Recognizing D-Ala-D-Ala dipeptidase, a bacterial enzyme that cleaves a cell-wall dipeptide, means matching a chemically mixed surface. Methionines, leucines and aromatic rings lie among arginines and acidic groups, spread across helices, strands and loops. A binder has to cover the nonpolar patches without stranding the neighboring charges away from water.

Target sequence: MSWDRSKGRPEPIRALNRVHEVDNGEPLVALSEVSPSVKILRTSVIPYLRQTVAEMLEQAAHNLPDGLFLGVVDAWRPFDRQVKIYEMMWRFLHEARPDVSYATARRMVCRFVAPVDQKAPPGHCTGAAVDVHLVDAEGKTVDVTSPLERLQGAPTFAYGLTDEARANRMLMVEAMLEAGFSNCRDEWWHYSYGDAGWAVRSGLDACLYGKIDLLPESLYEEQVKEWEESARRRPNPFLSPSSSPAQAKS

The starting design is a three-helix minibinder of 66 residues: MKTYKEIEKIMKKHVKKAKKEGKLEELKEEYGVSEYSKTPEEAVKNLTILMSLSQKIYRYKFGDLE

Structure prediction before any mutation:
Amino acid sequence: MSWDRSKGRPEPIRALNRVHEVDNGEPLVALSEVSPSVKILRTSVIPYLRQTVAEMLEQAAHNLPDGLFLGVVDAWRPFDRQVKIYEMMWRFLHEARPDVSYATARRMVCRFVAPVDQKAPPGHCTGAAVDVHLVDAEGKTVDVTSPLERLQGAPTFAYGLTDEARANRMLMVEAMLEAGFSNCRDEWWHYSYGDAGWAVRSGLDACLYGKIDLLPESLYEEQVKEWEESARRRPNPFLSPSSSPAQAKS
Amino acid sequence: MKTYKEIEKIMKKHVKKAKKEGKLEELKEEYGVSEYSKTPEEAVKNLTILMSLSQKIYRYKFGDLE
Repeated sequence: MSWDRSKGRPEPIRALNRVHEVDNGEPLVALSEVSPSVKILRTSVIPYLRQTVAEMLEQAAHNLPDGLFLGVVDAWRPFDRQVKIYEMMWRFLHEARPDVSYATARRMVCRFVAPVDQKAPPGHCTGAAVDVHLVDAEGKTVDVTSPLERLQGAPTFAYGLTDEARANRMLMVEAMLEAGFSNCRDEWWHYSYGDAGWAVRSGLDACLYGKIDLLPESLYEEQVKEWEESARRRPNPFLSPSSSPAQAKS
Repeated sequence: MKTYKEIEKIMKKHVKKAKKEGKLEELKEEYGVSEYSKTPEEAVKNLTILMSLSQKIYRYKFGDLE
């Protein structure tokens, strides 16, 4: 069923939890070795994916027109980092809207951060999910969100994109899907193959990849240090006073 | 980064346009708010929360690339 690539597919928490967790044992591999055509856009990215997924990412890079490249903004994520991200997002929503029911709040947060307290493993923690951006040869981002970047830009189908931004976004979506990835409704940048999200989006009962934490830390110590230093220097954006609904001013 | 009230104003405009065009249920489904947004007012509220989160998450994830 390929009815609407421009929209992607949802992955409800309940459906994710019904997927049989299977891990075929495929290793995490370095993108510099397997996906040399992609650009790593942040120094905090741990540039590892399951071998097949890395190979598919290289193919996706070659599916783009000349002059356009894939940039990676996230890949395999250690579980403790997933926990930190989830807890940060949860605190923002609860602070902003303590009146929203637990179930609704959880659904809103889980659209952007896979929960850490459920049966299904978070997709990035399996090495099967990758967050990408479209970039030019200099690594500069190509517009895929105007004018909605700050407001409605995250869903794969977002109302009000300029024709140019939508066309650019669709180039990336088609390149990734042609390589075998699945895309999701809620995040234009997020693609996976073989995790629980992919299984749900593909109508399958089992995944190919479970959670993996066997990569020796010595292979990514610098990326962890970069992430921690960045987090320490920045205020938590979810706690910014200027973003508080009760304190909102012009 | 837009304030919550600025985002709310924009969401009111989008919901009004979608309702006028007969696309309000499609809008709610695409943004995944249908099950808890029965009225246009609830849709505005829930889309505003969602867009506020989306803006912050986008800035968290991509803000240093520009």

All structures and binding outcomes here come from computation, and none has been measured. Each round mutates the reference, the best design so far, and is judged against it. At the outset, the binder's third helix makes most of the contacts, running from target Phe112 to the region around Trp188 and Trp189.

## Round 1: Lys2 and Tyr60

K2P and Y60R together make the design less likely to bind, by the model. In the reference, binder Lys2, in the opening loop, rests on target Leu151, while Tyr60 in the third helix only grazes Ile85, Met88, Arg234 and their neighbors. The variant has no reliable placement on the target. Proline restricts the backbone and arginine brings positive charge near target arginines, but their effects cannot be separated. Neither is kept.

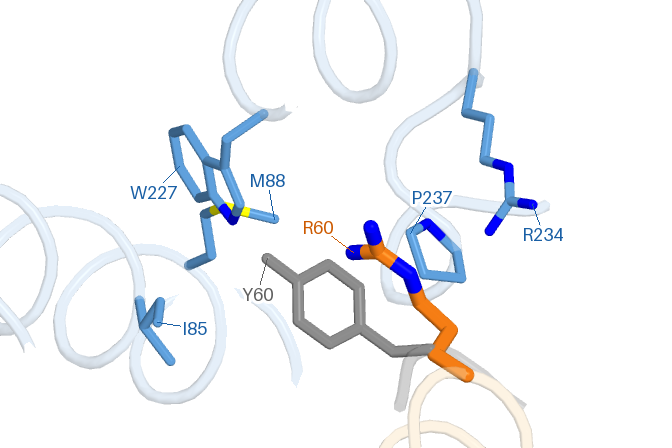
Y60R, overlaid on the earlier pose near Ile85, Met88 and Arg234, with the old side chain gray, the new one orange and target residues blue. The close-ups each come from a single predicted structure, whose polar contacts are dashed; the text goes by what most predictions agree on, which may be fewer bonds.

## Round 2: Tyr58

Y58K lowers the predicted likelihood of binding. Binder Tyr58, in the third helix, lies against target Trp188, and with lysine the model cannot settle on a binding geometry. A flexible, charged chain is probably a poor substitute for a ring beside tryptophan. Tyrosine stays.

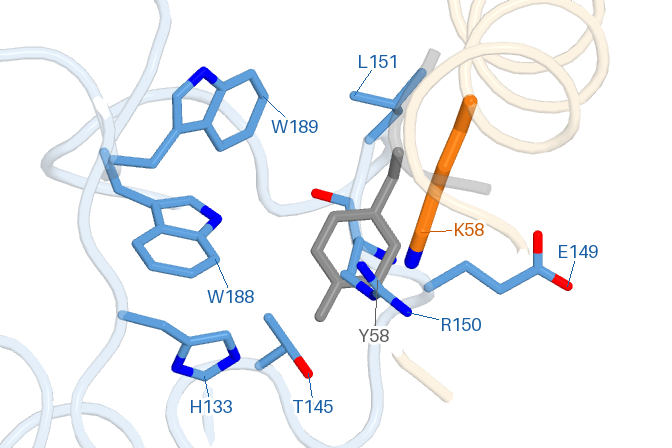
Y58K with target His133, Arg150, Trp188 and Trp189.

## Round 3: Asn46

With N46S, the model finds binding more likely. Neither side chain at this third-helix position touches the target consistently. Elsewhere, binder Leu53 gains packing on target Met108, Tyr58 on Thr145 and Lys61 on Asp131, while Gln55 leaves Arg150. The benefit appears indirect, perhaps a small change in how the helix sits. This variant becomes the reference.

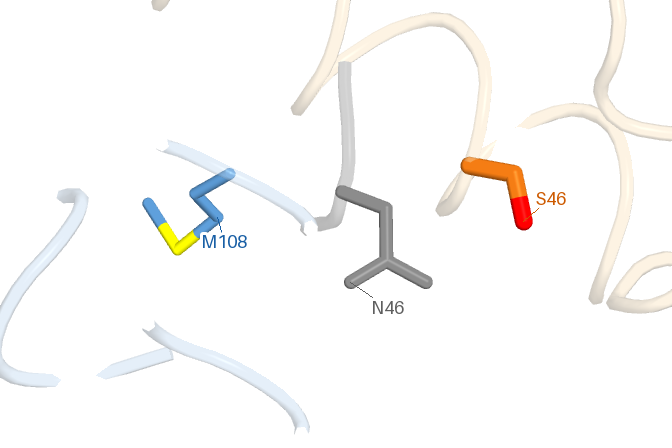
N46S with target Met108.

## Round 4: Ile10

I10M leaves the design far less likely to bind in the model. Binder Ile10, in the first helix, packs against target Glu149 and Leu151; the methionine variant has no dependable pose. Both residues are nonpolar, so the branched, more rigid shape of isoleucine may matter, either at the interface or within the binder's fold. The mutation is dropped.

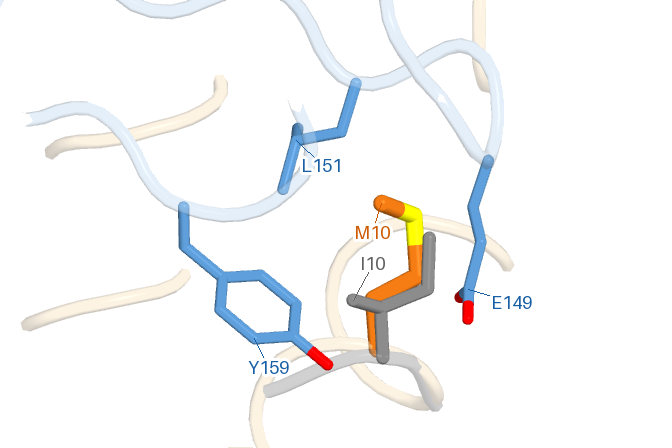
I10M, overlaid on the earlier pose, with target Glu149, Leu151 and Tyr159.

## Round 5: His14 and Leu65

H14F with L65Q leaves the modelled chance of binding about the same. In the binder's first helix, His14 only brushes target Tyr159, whereas Phe14 packs on Leu148 and Gly160. In the tail, Leu65 packs on target Leu41, which glutamine merely skims. The pose shifts, giving binder Lys2 a salt bridge to Glu149 but costing Tyr31 its hydrogen bond to the Tyr159 backbone. Gains and losses may cancel, and the reference stands.

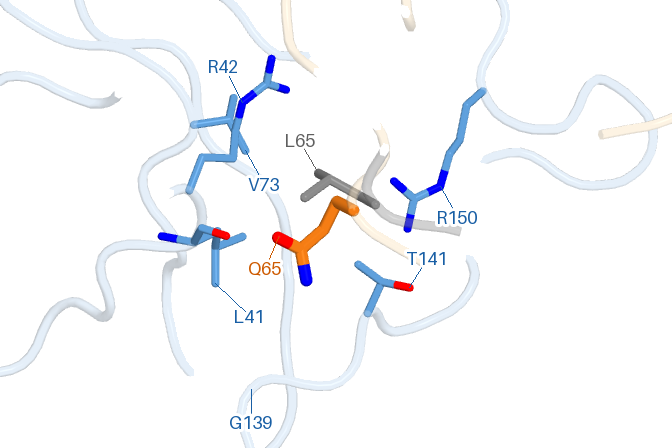
L65Q with target Leu41, Arg42, Thr141 and Arg150.

## Round 6: Gly63

Binding becomes less likely, by the model, with G63S. Binder Gly63, just past the third helix, has no lasting target contact, and the variant cannot be placed with confidence. Contacts do not explain this, though glycine may allow a backbone turn that serine disfavors. Glycine is retained.

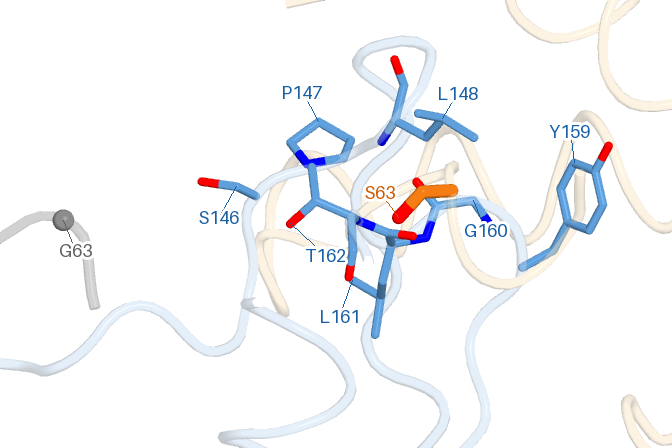
G63S, overlaid on the earlier pose, with target Leu148, Tyr159 and Gly160.

## Round 7: Tyr60

Y60F makes no real difference to the predicted likelihood of binding. In the current reference, binder Tyr60 packs on target Met88, Met89, Arg234 and Pro237, and its backbone hydrogen-bonds to Arg234. Phenylalanine preserves all of this except the Pro237 contact, while contacts around target Arg111 are reshuffled. The hydroxyl seems dispensable in this pose, but removing it brings no advantage, so tyrosine remains.

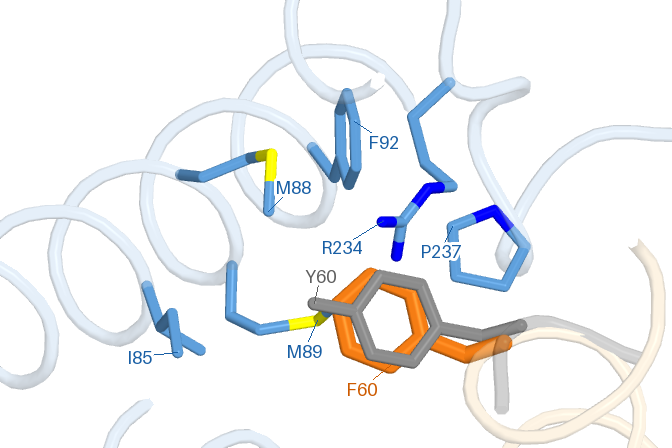
Y60F with target Met88, Met89, Arg234 and Pro237.

## Round 8: Lys2

After K2N, the model rates binding as far less likely. Binder Lys2 hydrogen-bonds to the backbone of target Glu149 and lies along Arg150 and Leu151. With asparagine, no trustworthy pose emerges. Lysine offers a long hydrocarbon stem with a donor at its tip, a combination the shorter amide probably cannot reproduce. The reference is unchanged.

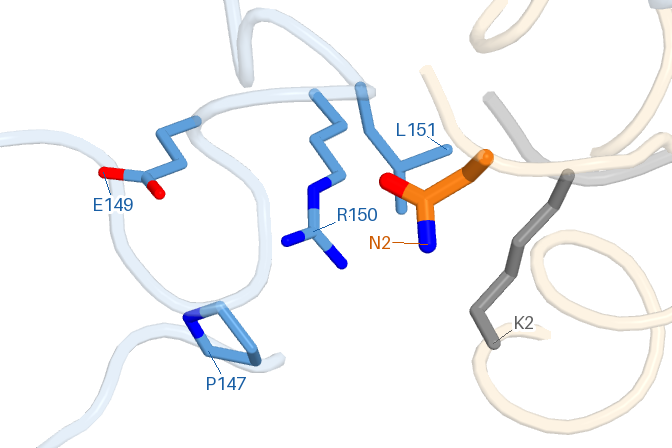
K2N with target Glu149, Arg150 and Leu151.

## Round 9: Tyr60

Y60N gives a design that the model considers less likely to bind. The binder loses the ring that covers target Met88, Met89 and Pro237, and its placement becomes uncertain. Since phenylalanine is tolerated and the arginine-containing variant also falls behind, the position appears to favor a broad nonpolar face. Asparagine is discarded.

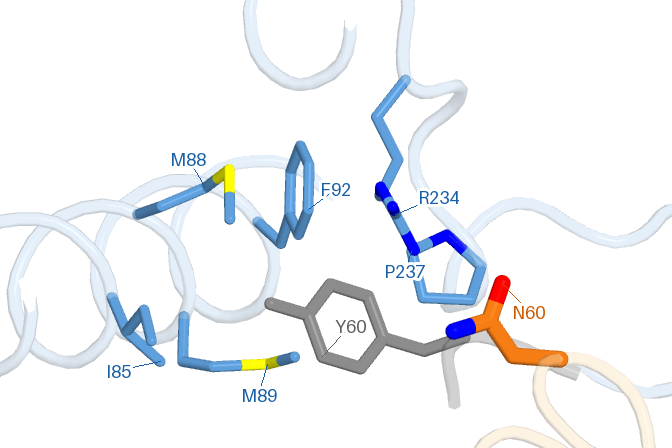
Y60N, overlaid on the earlier pose, with target Met88, Met89, Arg234 and Pro237.

## Round 10: His14 and Lys56

H14E and K56A together make the design far more likely to bind, by the model. Binder His14 had only slight contact with target Tyr159, and Glu14 has no regular partner. In the third helix, Lys56 packed on target Pro237 and Phe238, whereas Ala56 meets Met89.

The pose shifts. Binder Ile7 and Ile10 leave target Leu151, while the Met1 backbone hydrogen-bonds to Ser242, Thr3 packs on Pro241 and Tyr4 hydrogen-bonds to Arg97. Trimming lysine may let the binder settle differently against the loop bearing Phe238, but neither mutation is tested alone, so the credit belongs to the pair. Both enter the reference.

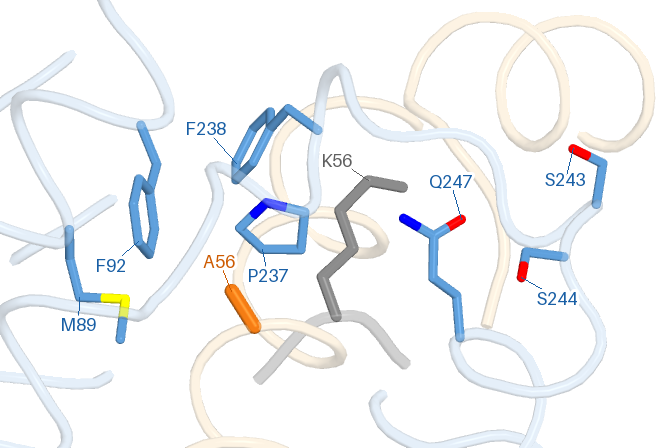
K56A with target Met89, Phe92, Pro237 and Phe238.

## Round 11: Leu50 and Ala56

Combining L50M with A56E reduces the computed likelihood of binding. Binder Met50, in the third helix, touches target Met108, Arg111 and Phe112 just as leucine does. Glu56 keeps alanine's contact with Met89, adds Phe92, Pro237 and Phe238, and forms a salt bridge with Arg234, while binder Tyr60 loses Met89. Burying a carboxylate among nonpolar groups may cost more than the bridge returns, although methionine could also be responsible. Neither mutation is carried forward.

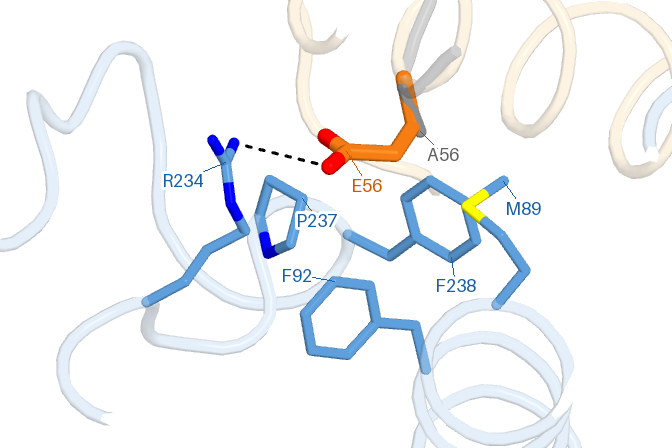
A56E with target Met89, Phe92, Arg234 and Phe238.

## Round 12: Gln55

The model judges the Q55Y variant less likely to bind. Binder Gln55, in the third helix, hardly reaches target Arg150; tyrosine packs on Glu149, and the bond between binder Met1 and target Ser242 disappears. These changes offer no clear explanation, but they show that a new contact need not help. Glutamine stays.

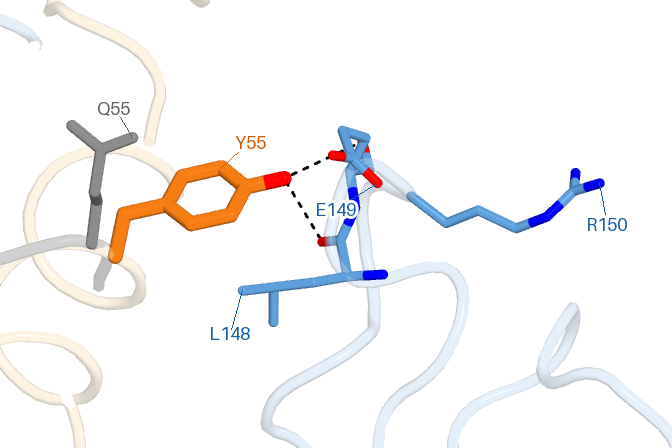
Q55Y with target Leu148, Glu149 and Arg150.

## Round 13: Phe62

F62A makes predicted binding far less likely. At the end of the binder's third helix, Phe62 nestles among target Val73, His133, Trp188 and Trp189. Alanine only grazes Val73 and Arg42, presumably leaving this largely aromatic pocket unfilled. Binder Leu65 reaches His133 and Lys61 gains a salt bridge to Glu187, without making up the loss, and Ser54 loses its hydrogen bond to the Leu151 backbone. Phenylalanine is kept.

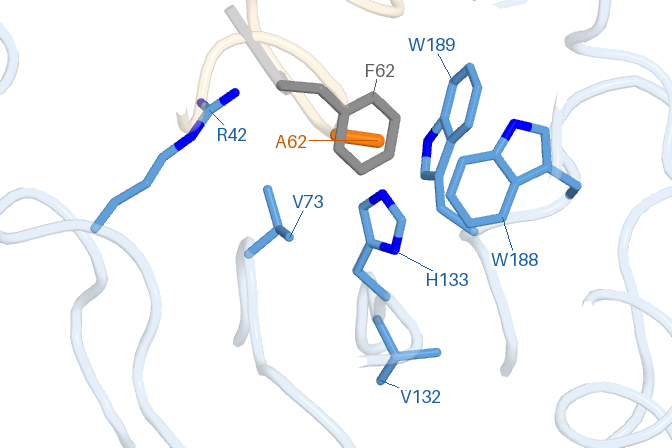
F62A with target Val73, His133, Trp188 and Trp189.

## Round 14: Ile57

I57V raises the modelled likelihood of binding. In the binder's third helix, valine packs on target Met89 and Phe112 just as isoleucine does. Binder Lys45 gains packing on Arg97, and the Met1 bond to Ser242 is lost, suggesting that this bond is not essential. Valine keeps the branched nonpolar shape with one less carbon and may fit more comfortably. The reference now includes it.

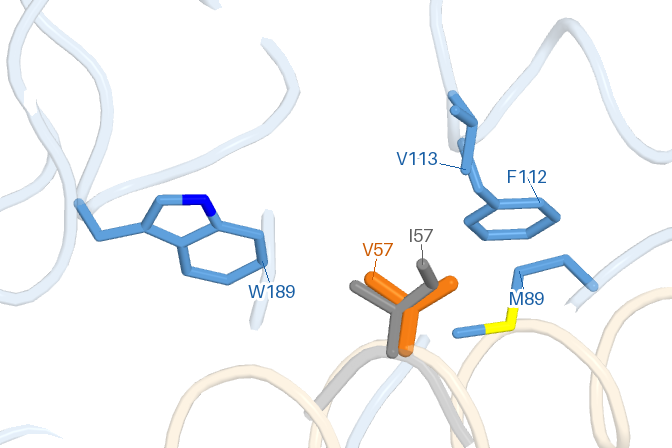
I57V with target Met89, Phe112, Val113 and Trp189.

## Round 15: Glu30

With E30Q, the design is far less likely to bind, according to the model. Neither residue at this second-helix position holds a contact with the target, yet binder Lys45 loses Arg97 and Ser54 loses its bond to the Leu151 backbone. The cause is unclear; the negative charge may stabilize the lysine-rich binder or complement the target's arginines at a distance. Glutamate remains.

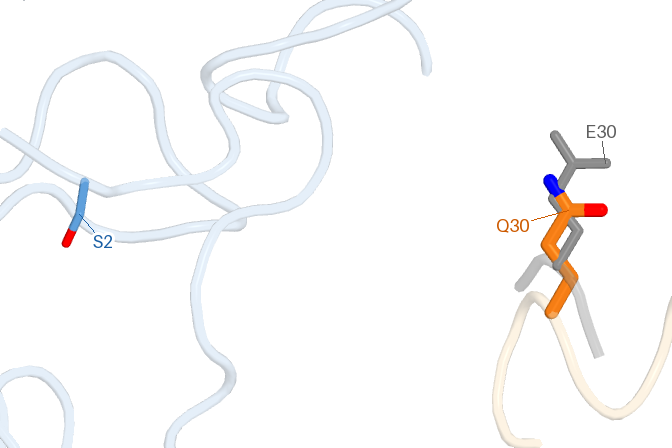
E30Q with target Ser2.

## Round 16: Tyr31

Y31F sharply lowers the model's likelihood of binding. Binder Tyr31, in the second helix, packs on target Leu151 and hydrogen-bonds to Gln152, while its backbone bonds to Arg111. Phenylalanine retains the packing and the backbone bond but loses Gln152. The hydroxyl therefore appears important here, in contrast to round 7, where the same substitution at position 60 costs nothing evident. Tyrosine is retained.

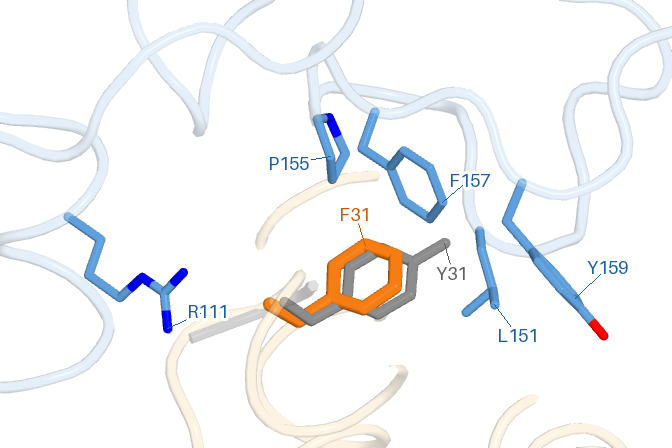
Y31F, with the old binder overlaid on the new pose, beside target Arg111, Leu151 and Tyr159.

## The resulting design

The best design is the reference from round 14, carrying H14E, N46S, K56A and I57V. By the model, it is far more likely to bind than the starting design, and its interface is predicted with confidence.

Final sequence: MKTYKEIEKIMKKEVKKAKKEGKLEELKEEYGVSEYSKTPEEAVKSLTILMSLSQAVYRYKFGDLE

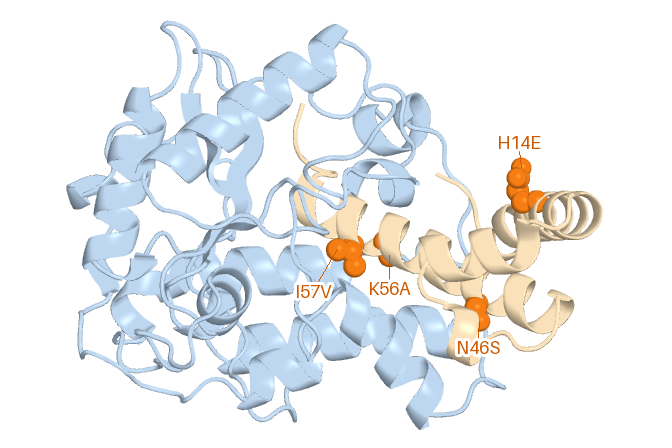
The final complex, with the target pale blue, the binder pale orange and side chains that differ from the start as orange spheres.

## What the target asks of a binder

The predictions favor an interface carried by the third helix, with aromatic side chains at its far end: binder Phe62 among target Val73, His133, Trp188 and Trp189, Tyr58 against the tryptophans, and tyrosine or phenylalanine at 60 against Met88 and Met89. Beside them, binder Lys61 pairs with target Asp131, though it is never varied. Mid-helix, Leu50, Leu53 and Val57 cover target Phe112 and its neighbors. Compact residues are favored here, with valine at 57, serine at 46 and alanine at 56, the last supported only together with Glu14.

Outside this helix, the model favors tyrosine at 31, whose hydroxyl reaches target Gln152, and keeping Glu30 and Gly63 despite their lack of steady contacts. Lys2 and Ile10 are preferred in the earlier pose and are not retested after the shift.

The changes to avoid, on these predictions, are replacing the aromatic rings with small or polar groups, removing the Tyr31 hydroxyl, neutralizing Glu30, and enlarging side chains at 55 or, less certainly, 56 merely to add contacts.